# Substitutions in a minibinder against a RanBD1 domain-containing protein

Target, a RanBD1 domain-containing protein from Agaricomycetes: MRVKKRQINPAYKVDTTTVVLTGEEDEETIHQVLGKLYVLLLPQNKWTERGTGQLRLNVRRFGGGGARLLMRKEAVLTVILDVTLFPGMKCFLAQDPRYIRFNAIEEGVTIHYSLRW

Starting design, a 66-residue minibinder: MNEEEEEELTPGEMAIVMMYLTMSEEEFEKTLKKFLKYAKAAGLTIDTKKIKRLLKRLKKVKEAQQ

Folding the sequences together gives this model.
Amino acid sequence: MRVKKRQINPAYKVDTTTVVLTGEEDEETIHQVLGKLYVLLLPQNKWTERGTGQLRLNVRRFGGGGARLLMRKEAVLTVILDVTLFPGMKCFLAQDPRYIRFNAIEEGVTIHYSLRW
Amino acid sequence: MNEEEEEELTPGEMAIVMMYLTMSEEEFEKTLKKFLKYAKAAGLTIDTKKIKRLLKRLKKVKEAQQ
Repeated sequence: MRVKKRQINPAYKVDTTTVVLTGEEDEETIHQVLGKLYVLLLPQNKWTERGTGQLRLNVRRFGGGGARLLMRKEAVLTVILDVTLFPGMKCFLAQDPRYIRFNAIEEGVTIHYSLRW
Repeated sequence: MNEEEEEELTPGEMAIVMMYLTMSEEEFEKTLKKFLKYAKAAGLTIDTKKIKRLLKRLKKVKEAQQ
């Protein structure tokens, strides 16, 4: 309320426009674990580390259901993974079970991810 | 990582395996019940016989990660 801004009405809901930035308000985190994310870099065909951070398995509380994997890089908290689990998504358990691999589609392009925990 | 002998999972099965390998047995049982409700609502297919077989096999691996 002590914010000096463009005369936005203070009777308006407290901080409805500036505080909530995670996008997880309608989700429940049912599991969280520290992991390391790799992305297959093309055309080099090389697995490249994107970052380490808390991997969250979030489920939507309503609105048709849904689950996603969300991951933020440690310290800086940049989102490094945001993938909705959808029917038909290609997922794999590696021979070393500390690794899982899955494919996502981002802007029409298939992205190959690998996670280690 | 991209070996031919990778076991293909549905996304729902992947989530279950991930939870099993990274939480206690007690917490896994409680969380699995909750996840199955959401997975059904989201249309995520889960073969329960396959999952039971996988988790039995992975029990030794999970214990070795201690």

The site spanned a largely hydrophobic face of the target's strands and the adjoining loops. The binder's short strand paired with target C91 and L93, its first helix lay across target L55, L57, I100, F102 and W117, and its second helix covered target I30 and V59. All structures and effects on binding described here were computed, not measured. Each mutant was built on the current lead, the best design up to that point, and compared with it.

## E7K, P11L and A42R

Binder E7 made a backbone hydrogen bond with target L93, P11 rested against target L85, M89 and C91, and A42 grazed target G64–G66 and P87. The mutant was predicted to be very harmful. It had no reliable binding pose, so contacts could not explain the result.

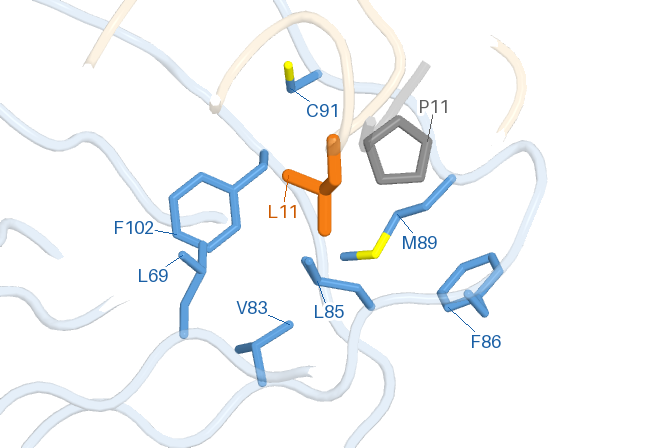
P11L near target L85, M89 and C91, with the old side chain gray, the new one orange and target residues blue. Throughout, dashed lines are the polar contacts of just the one model drawn; some don't hold up in repeat predictions, and the text doesn't count them.

## E3R, E7R and V17Q

Binder E3 had no stable contact, E7 paired with target L93, and V17 lay against that same leucine. Together the substitutions were predicted to weaken binding. R3 remained free and R7 kept the pairing, while Q17 left L93 to hydrogen-bond with the backbone of target P97. Losing hydrophobic cover on the leucine may have been the cost.

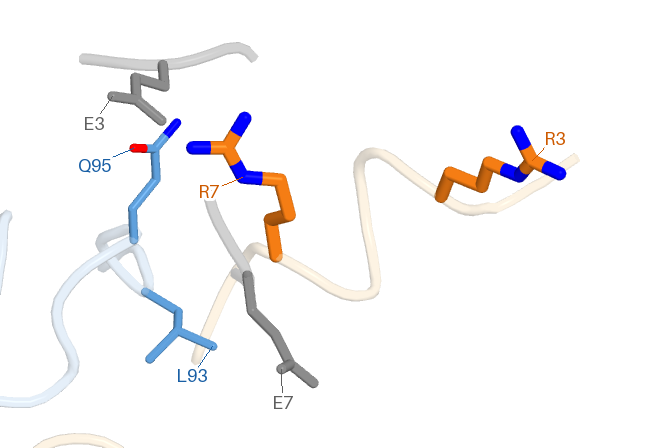
E7R and E3R with target L93 and Q95.

## M1F, E7D and M18W

Binder M1 was free, E7 paired with target L93, and M18 sat among target L55, L57, L69 and W117. This combination was predicted to be harmless, though no improvement. F1 stayed free and D7 kept the pairing. W18 gave up target L69 but reached H31, Q32 and V33, suggesting room for a larger hydrophobic group.

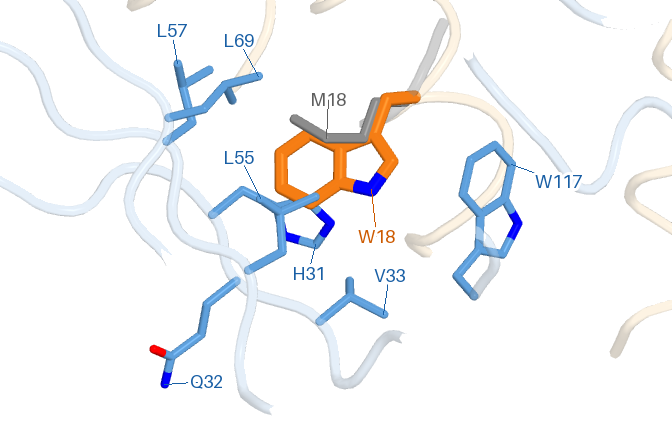
M18W amid target H31, V33, L55, L57, L69 and W117.

## E6W, E7M and M23N

Binder E6 touched target F92 and formed a salt bridge with R101, E7 paired with target L93, and M23 leaned on target H31. Predicted binding was essentially unchanged. W6 spread across target F92, L93, A94 and R101, perhaps offsetting the lost salt bridge. M7 kept the pairing, and N23 hydrogen-bonded to target H31.

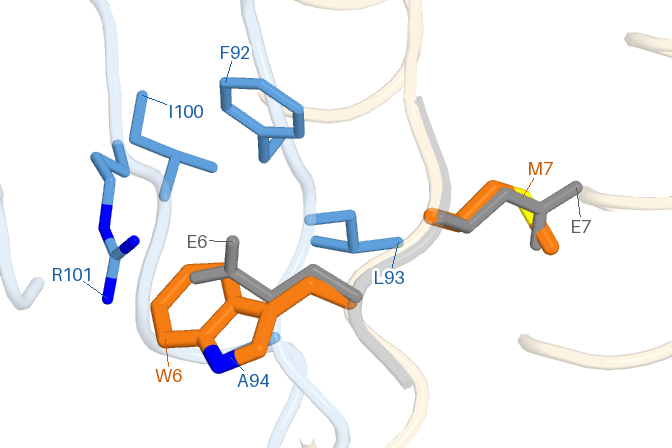
E6W and E7M beside target F92, L93, A94 and R101.

## L44I and L58M

Binder L44 contacted target L85 and F86, while L58 contacted target L93 and P97. The pair was predicted to be harmful. I44 lost steady contact and M58 retained only target L93, so side-chain shape probably mattered as well as hydrophobicity.

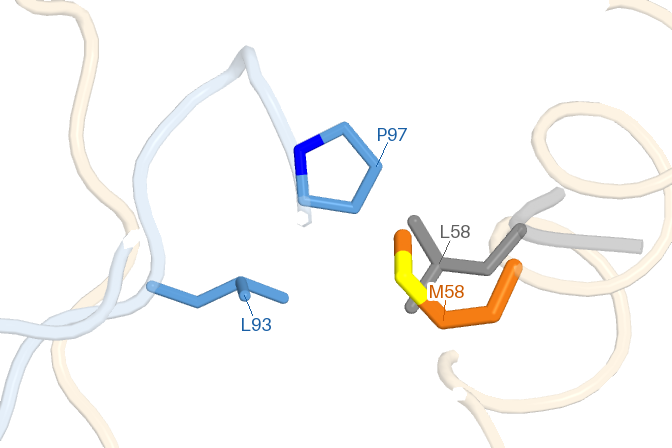
L58M with target L93 and P97.

## T31M and Y38F

In the second helix, binder T31 met target I30, and Y38 met target V59 and R60. The substitutions were predicted to be harmless. M31 and F38 held target I30 and V59, respectively, suggesting that the tyrosine hydroxyl and the R60 contact were dispensable here.

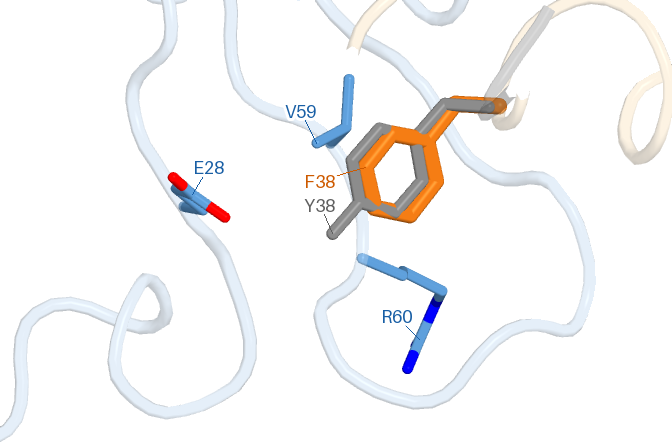
Y38F near target E28, V59 and R60.

## E6M, T10V and Y38L

Binder E6 engaged target F92 and R101, T10 brushed target C91, and Y38 lay on target V59 and R60. This mutant was predicted to weaken binding. V10 remained peripheral, M6 lost the salt bridge, and L38 touched target I30 and V59. Since M6 reached the same residues as the tolerated W6, the missing aromatic ring at 38 was a plausible cause.

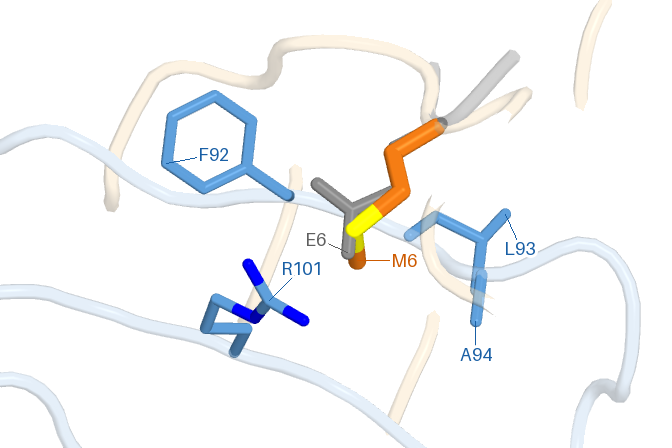
E6M against target F92, L93, A94 and R101.

## E4I, E7V and A42G

Binder E4 had no stable partner, E7 paired with target L93, and A42 skimmed target G64–G66 and P87. The three were predicted to strengthen binding, and the mutant became the current lead.

I4 settled against target L93 and made a backbone hydrogen bond with Q95. V7, a good strand former, preserved the pairing, and G42 bonded to the backbone of target G64. Binder A15 also met target L57. The new anchors at 4 and 42 may both have contributed.

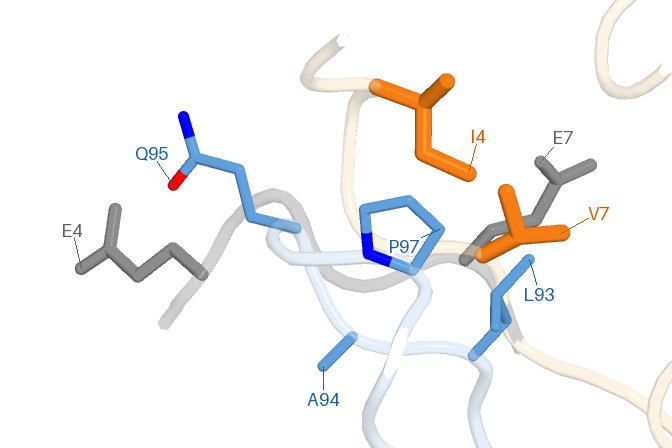
E7V and E4I alongside target L93, A94, Q95 and P97.

## E3R and A41K

In the new lead, binder E3 only grazed target Q95, as A41 did target G64 and G65. The pair was predicted to be helpful and was carried forward into the current lead.

R3 hydrogen-bonded to target Q95. K41 lay along target G64 and G65 and bonded to the backbone of G63; glycine-rich loops leave their carbonyls accessible to such long donors. R3 had found no partner in the earlier mutant, so its contact may have depended on I4 positioning the N-terminal segment.

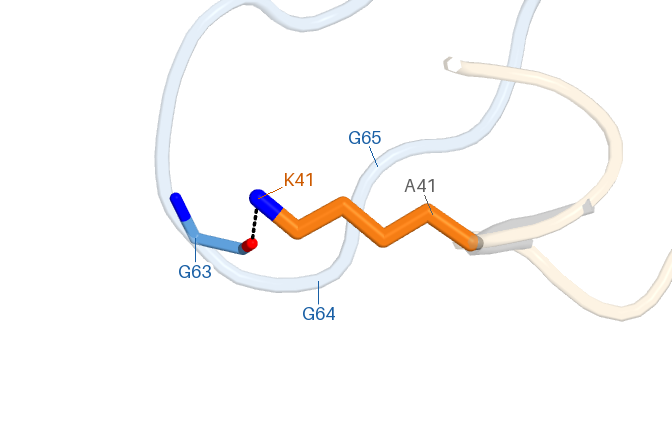
A41K beside target G63, G64 and G65.

## M14N, K34Y and L58K

Binder M14 contacted target C91, I100 and F102, K34 touched target I30 and formed a salt bridge with E28, and L58 met target L93. A large weakening of binding was predicted. N14 lost target F102, Y34 exchanged the salt bridge for a hydrogen bond, and K58 stayed on target L93. Binder R3 and I4 also lost their bonds to target Q95. Placing polar groups on hydrophobic surface was a likely penalty.

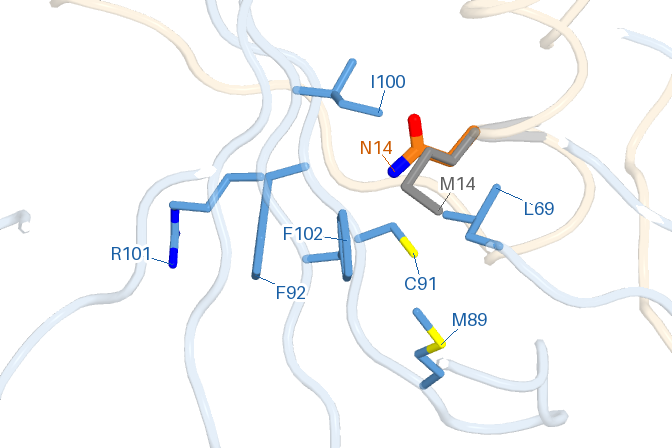
M14N among target C91, I100 and F102.

## I4D, A15G and F35L

Binder I4 engaged target L93, Q95 and P97, A15 touched target L57, and F35 spanned target I30 and L57. The mutant was predicted to be harmful. D4 disengaged, G15 hardly reached target L57, and L35 kept only I30. Binder M19 also left that leucine, so reduced cover of L57 and loss of the N-terminal anchor probably both counted.

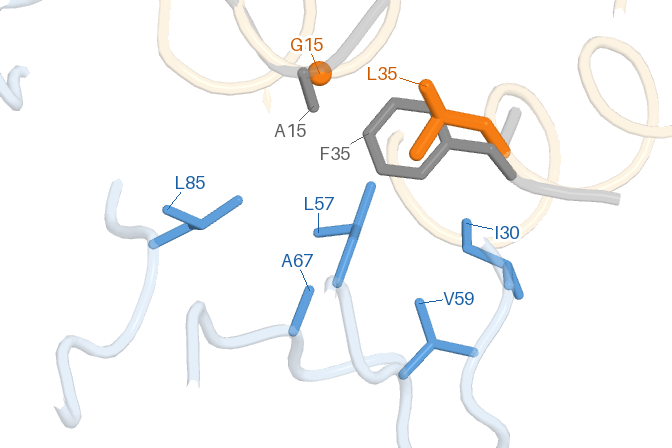
F35L and A15G near target I30, L57 and V59.

## E6K, M14N and L21Q

Binder E6 touched target F92 and formed a salt bridge with R101, M14 contacted target C91, I100 and F102, and L21 rested on target W117. These substitutions were predicted to be very harmful. K6 lost the salt bridge, while Q21 kept target W117 and bonded to the backbone of P97. N14 again failed to reach target F102. Its presence in two severely impaired mutants implicated it, although it was never tested alone.

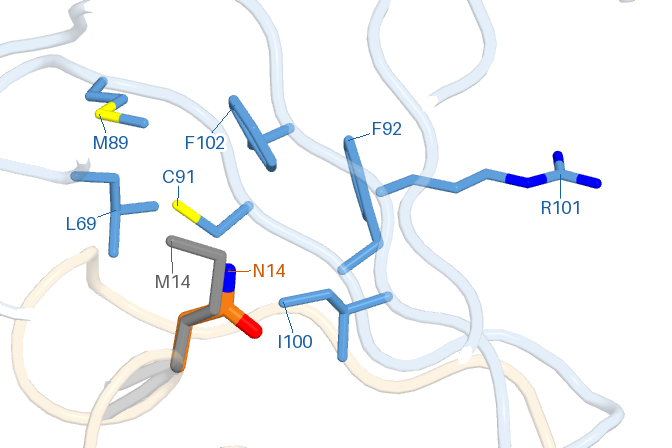
M14N with target L69, C91, I100 and F102.

## R3L and M19L

Binder R3 hydrogen-bonded to target Q95, and M19 touched target H31 and L57. The pair was predicted to be harmless, and the current lead was retained. L19 added target I30. The pose shifted: L3 moved to target F92, A94 and R101, binder N2 and I4 took over the backbone bonds to target Q95 and L93, and the E6 salt bridge disappeared. The N-terminal segment apparently had a second, comparable arrangement.

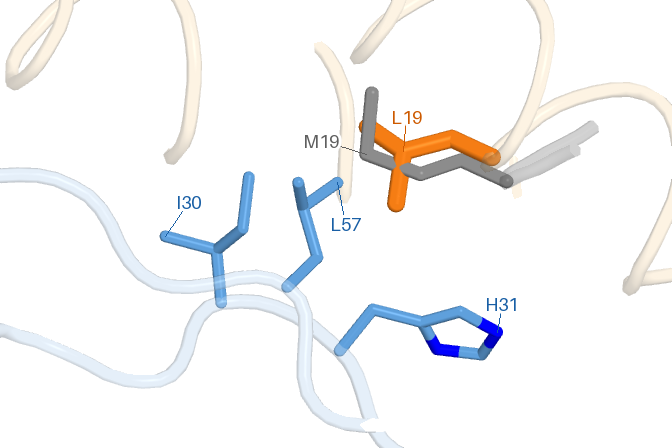
M19L against target I30, H31 and L57.

## V17A and F35S

Binder V17 lay against target L93, and F35 covered target I30 and L57. The mutant was predicted to weaken binding sharply. A17 lost contact and S35 scarcely reached target I30, while binder A15, M19 and T31 lost contacts too. The phenylalanine may therefore have supported its neighbors as well as covering the target.

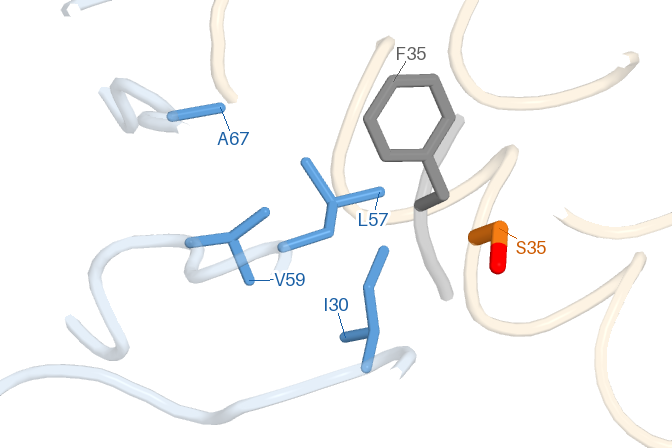
F35S near target I30, L57, V59 and A67.

## N2R, R3K and T22I

Binder N2 brushed target Q95 and P97, R3 bonded to target Q95, and T22 hydrogen-bonded to target H31 while touching V33 and W117. The set was predicted to be strongly harmful. R2 and K3 found no steady partners, and binder I4 lost its hold on target L93 and its bond to Q95. I22 kept its neighbors but could not make the side-chain hydrogen bond. Either that loss or the loosened terminus could have been responsible.

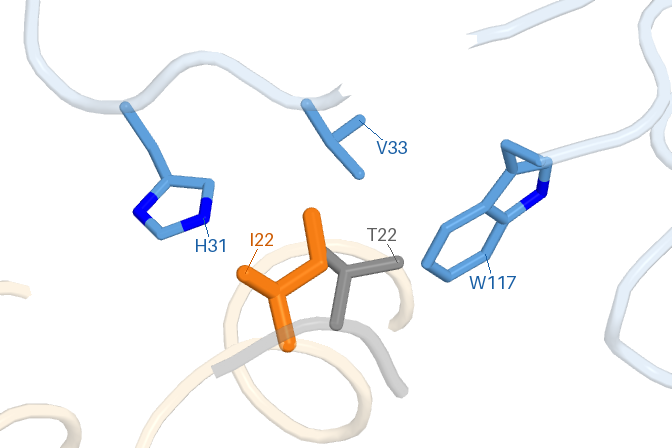
T22I with target H31, V33 and W117.

## M14Y, T22Y and K41D

Binder M14 sat among target C91, I100 and F102, T22 bonded to target H31, and K41 bonded to the backbone of target G63. Predicted binding was much weaker. No dependable pose emerged, leaving crowding by the tyrosines and loss of the lysine donor as conjectures.

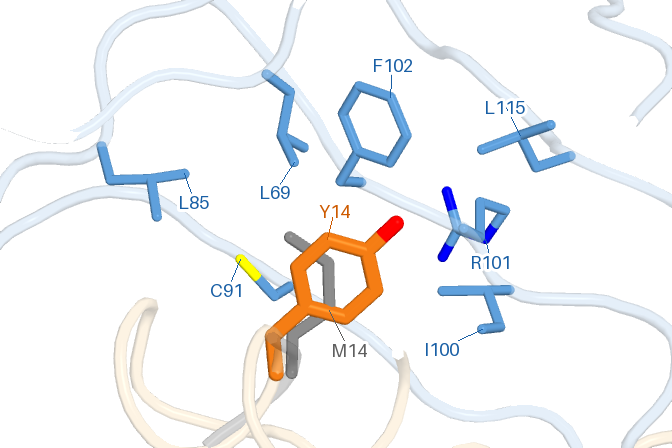
M14Y near target L69, C91, I100 and F102.

## L9W and K34L

Binder L9 paired with target C91 and nestled between it and L93, while K34 touched target I30 and formed a salt bridge with E28. The pair was predicted to be very harmful. W9 kept the backbone bond but lost side-chain contact with target C91, and L34 lost the salt bridge. Binder E5 displaced R3 and I4 as the bonding partner of target Q95, suggesting that the bulky ring disturbed the N-terminal segment.

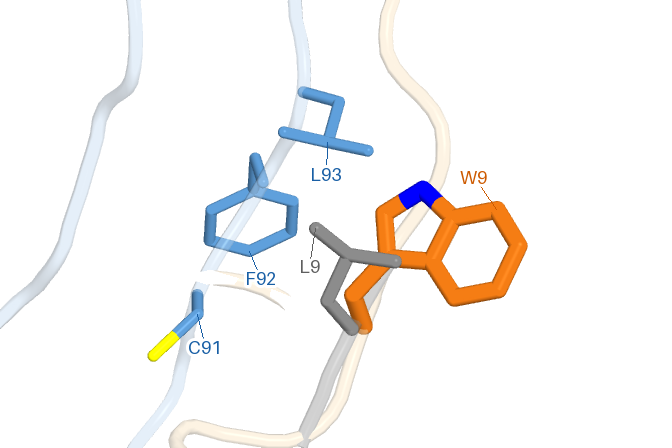
L9W beside target C91, F92 and L93.

## P11E and Q65D

Binder P11 rested against target L85, M89 and C91, and Q65 grazed target P97. The substitutions were predicted to weaken binding greatly. E11 moved to target L85, F86 and P87, D65 approached the like-charged target D96, and binder E8 lost its salt bridge with target K90. A carboxylate on hydrophobic surface and charge repulsion were both plausible causes.

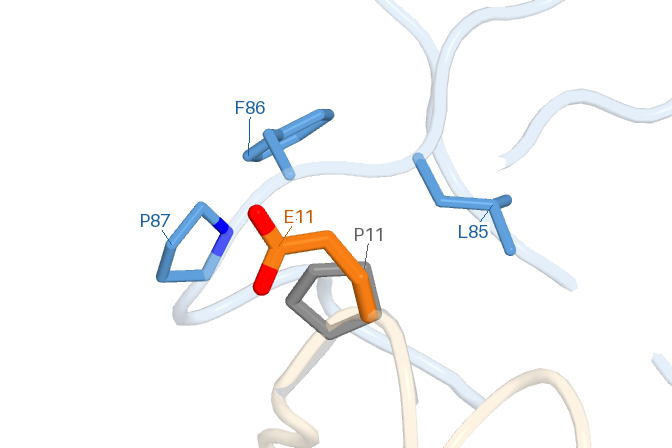
P11E with target L85, F86 and P87, the old binder overlaid on the new pose.

## The final design

The best design carried E3R, E4I, E7V, A41K and A42G. It had a confidently modelled interface and was predicted to bind more strongly than the starting design.

Final sequence: MNRIEEVELTPGEMAIVMMYLTMSEEEFEKTLKKFLKYAKKGGLTIDTKKIKRLLKRLKKVKEAQQ

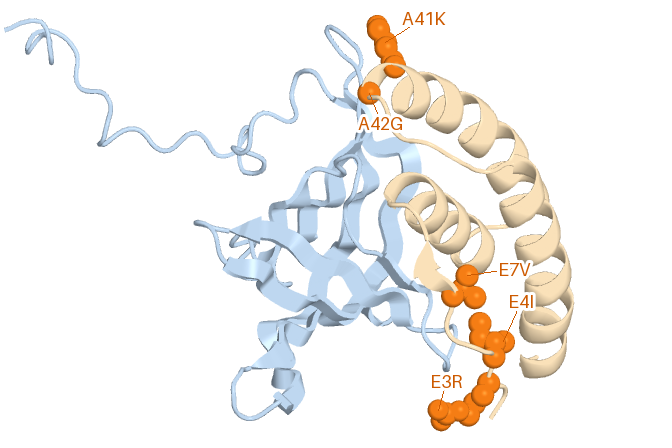
The final complex, with the target pale blue, the binder pale orange and side chains that differ from the start as orange spheres.

## What the target wants from a binder

Because substitutions were always combined, preferences at single positions remain inferences. The predictions favored a hydrophobic core: binder L9 and P11 around target C91, M14 reaching target F102, V17 on target L93, F35 across target I30 and L57, and L44 on target L85 and F86. Binder position 18 accepted methionine or tryptophan, 19 methionine or leucine, and 38 tyrosine or phenylalanine.

At the rim, they favored backbone pairing with target C91, L93 and Q95, supported by a hydrophobic residue at binder position 4 and valine at 7. Lysine at 41 and glycine at 42 suited the target's glycine-rich loop. Keeping binder T22 for target H31 and K34 for target E28 was also favored, whereas positions 3 and 6 tolerated some hydrophobic alternatives.

The predictions disfavored polar or smaller side chains in the core, added bulk at binder positions 9, 11 and 14, and an acidic residue near target D96.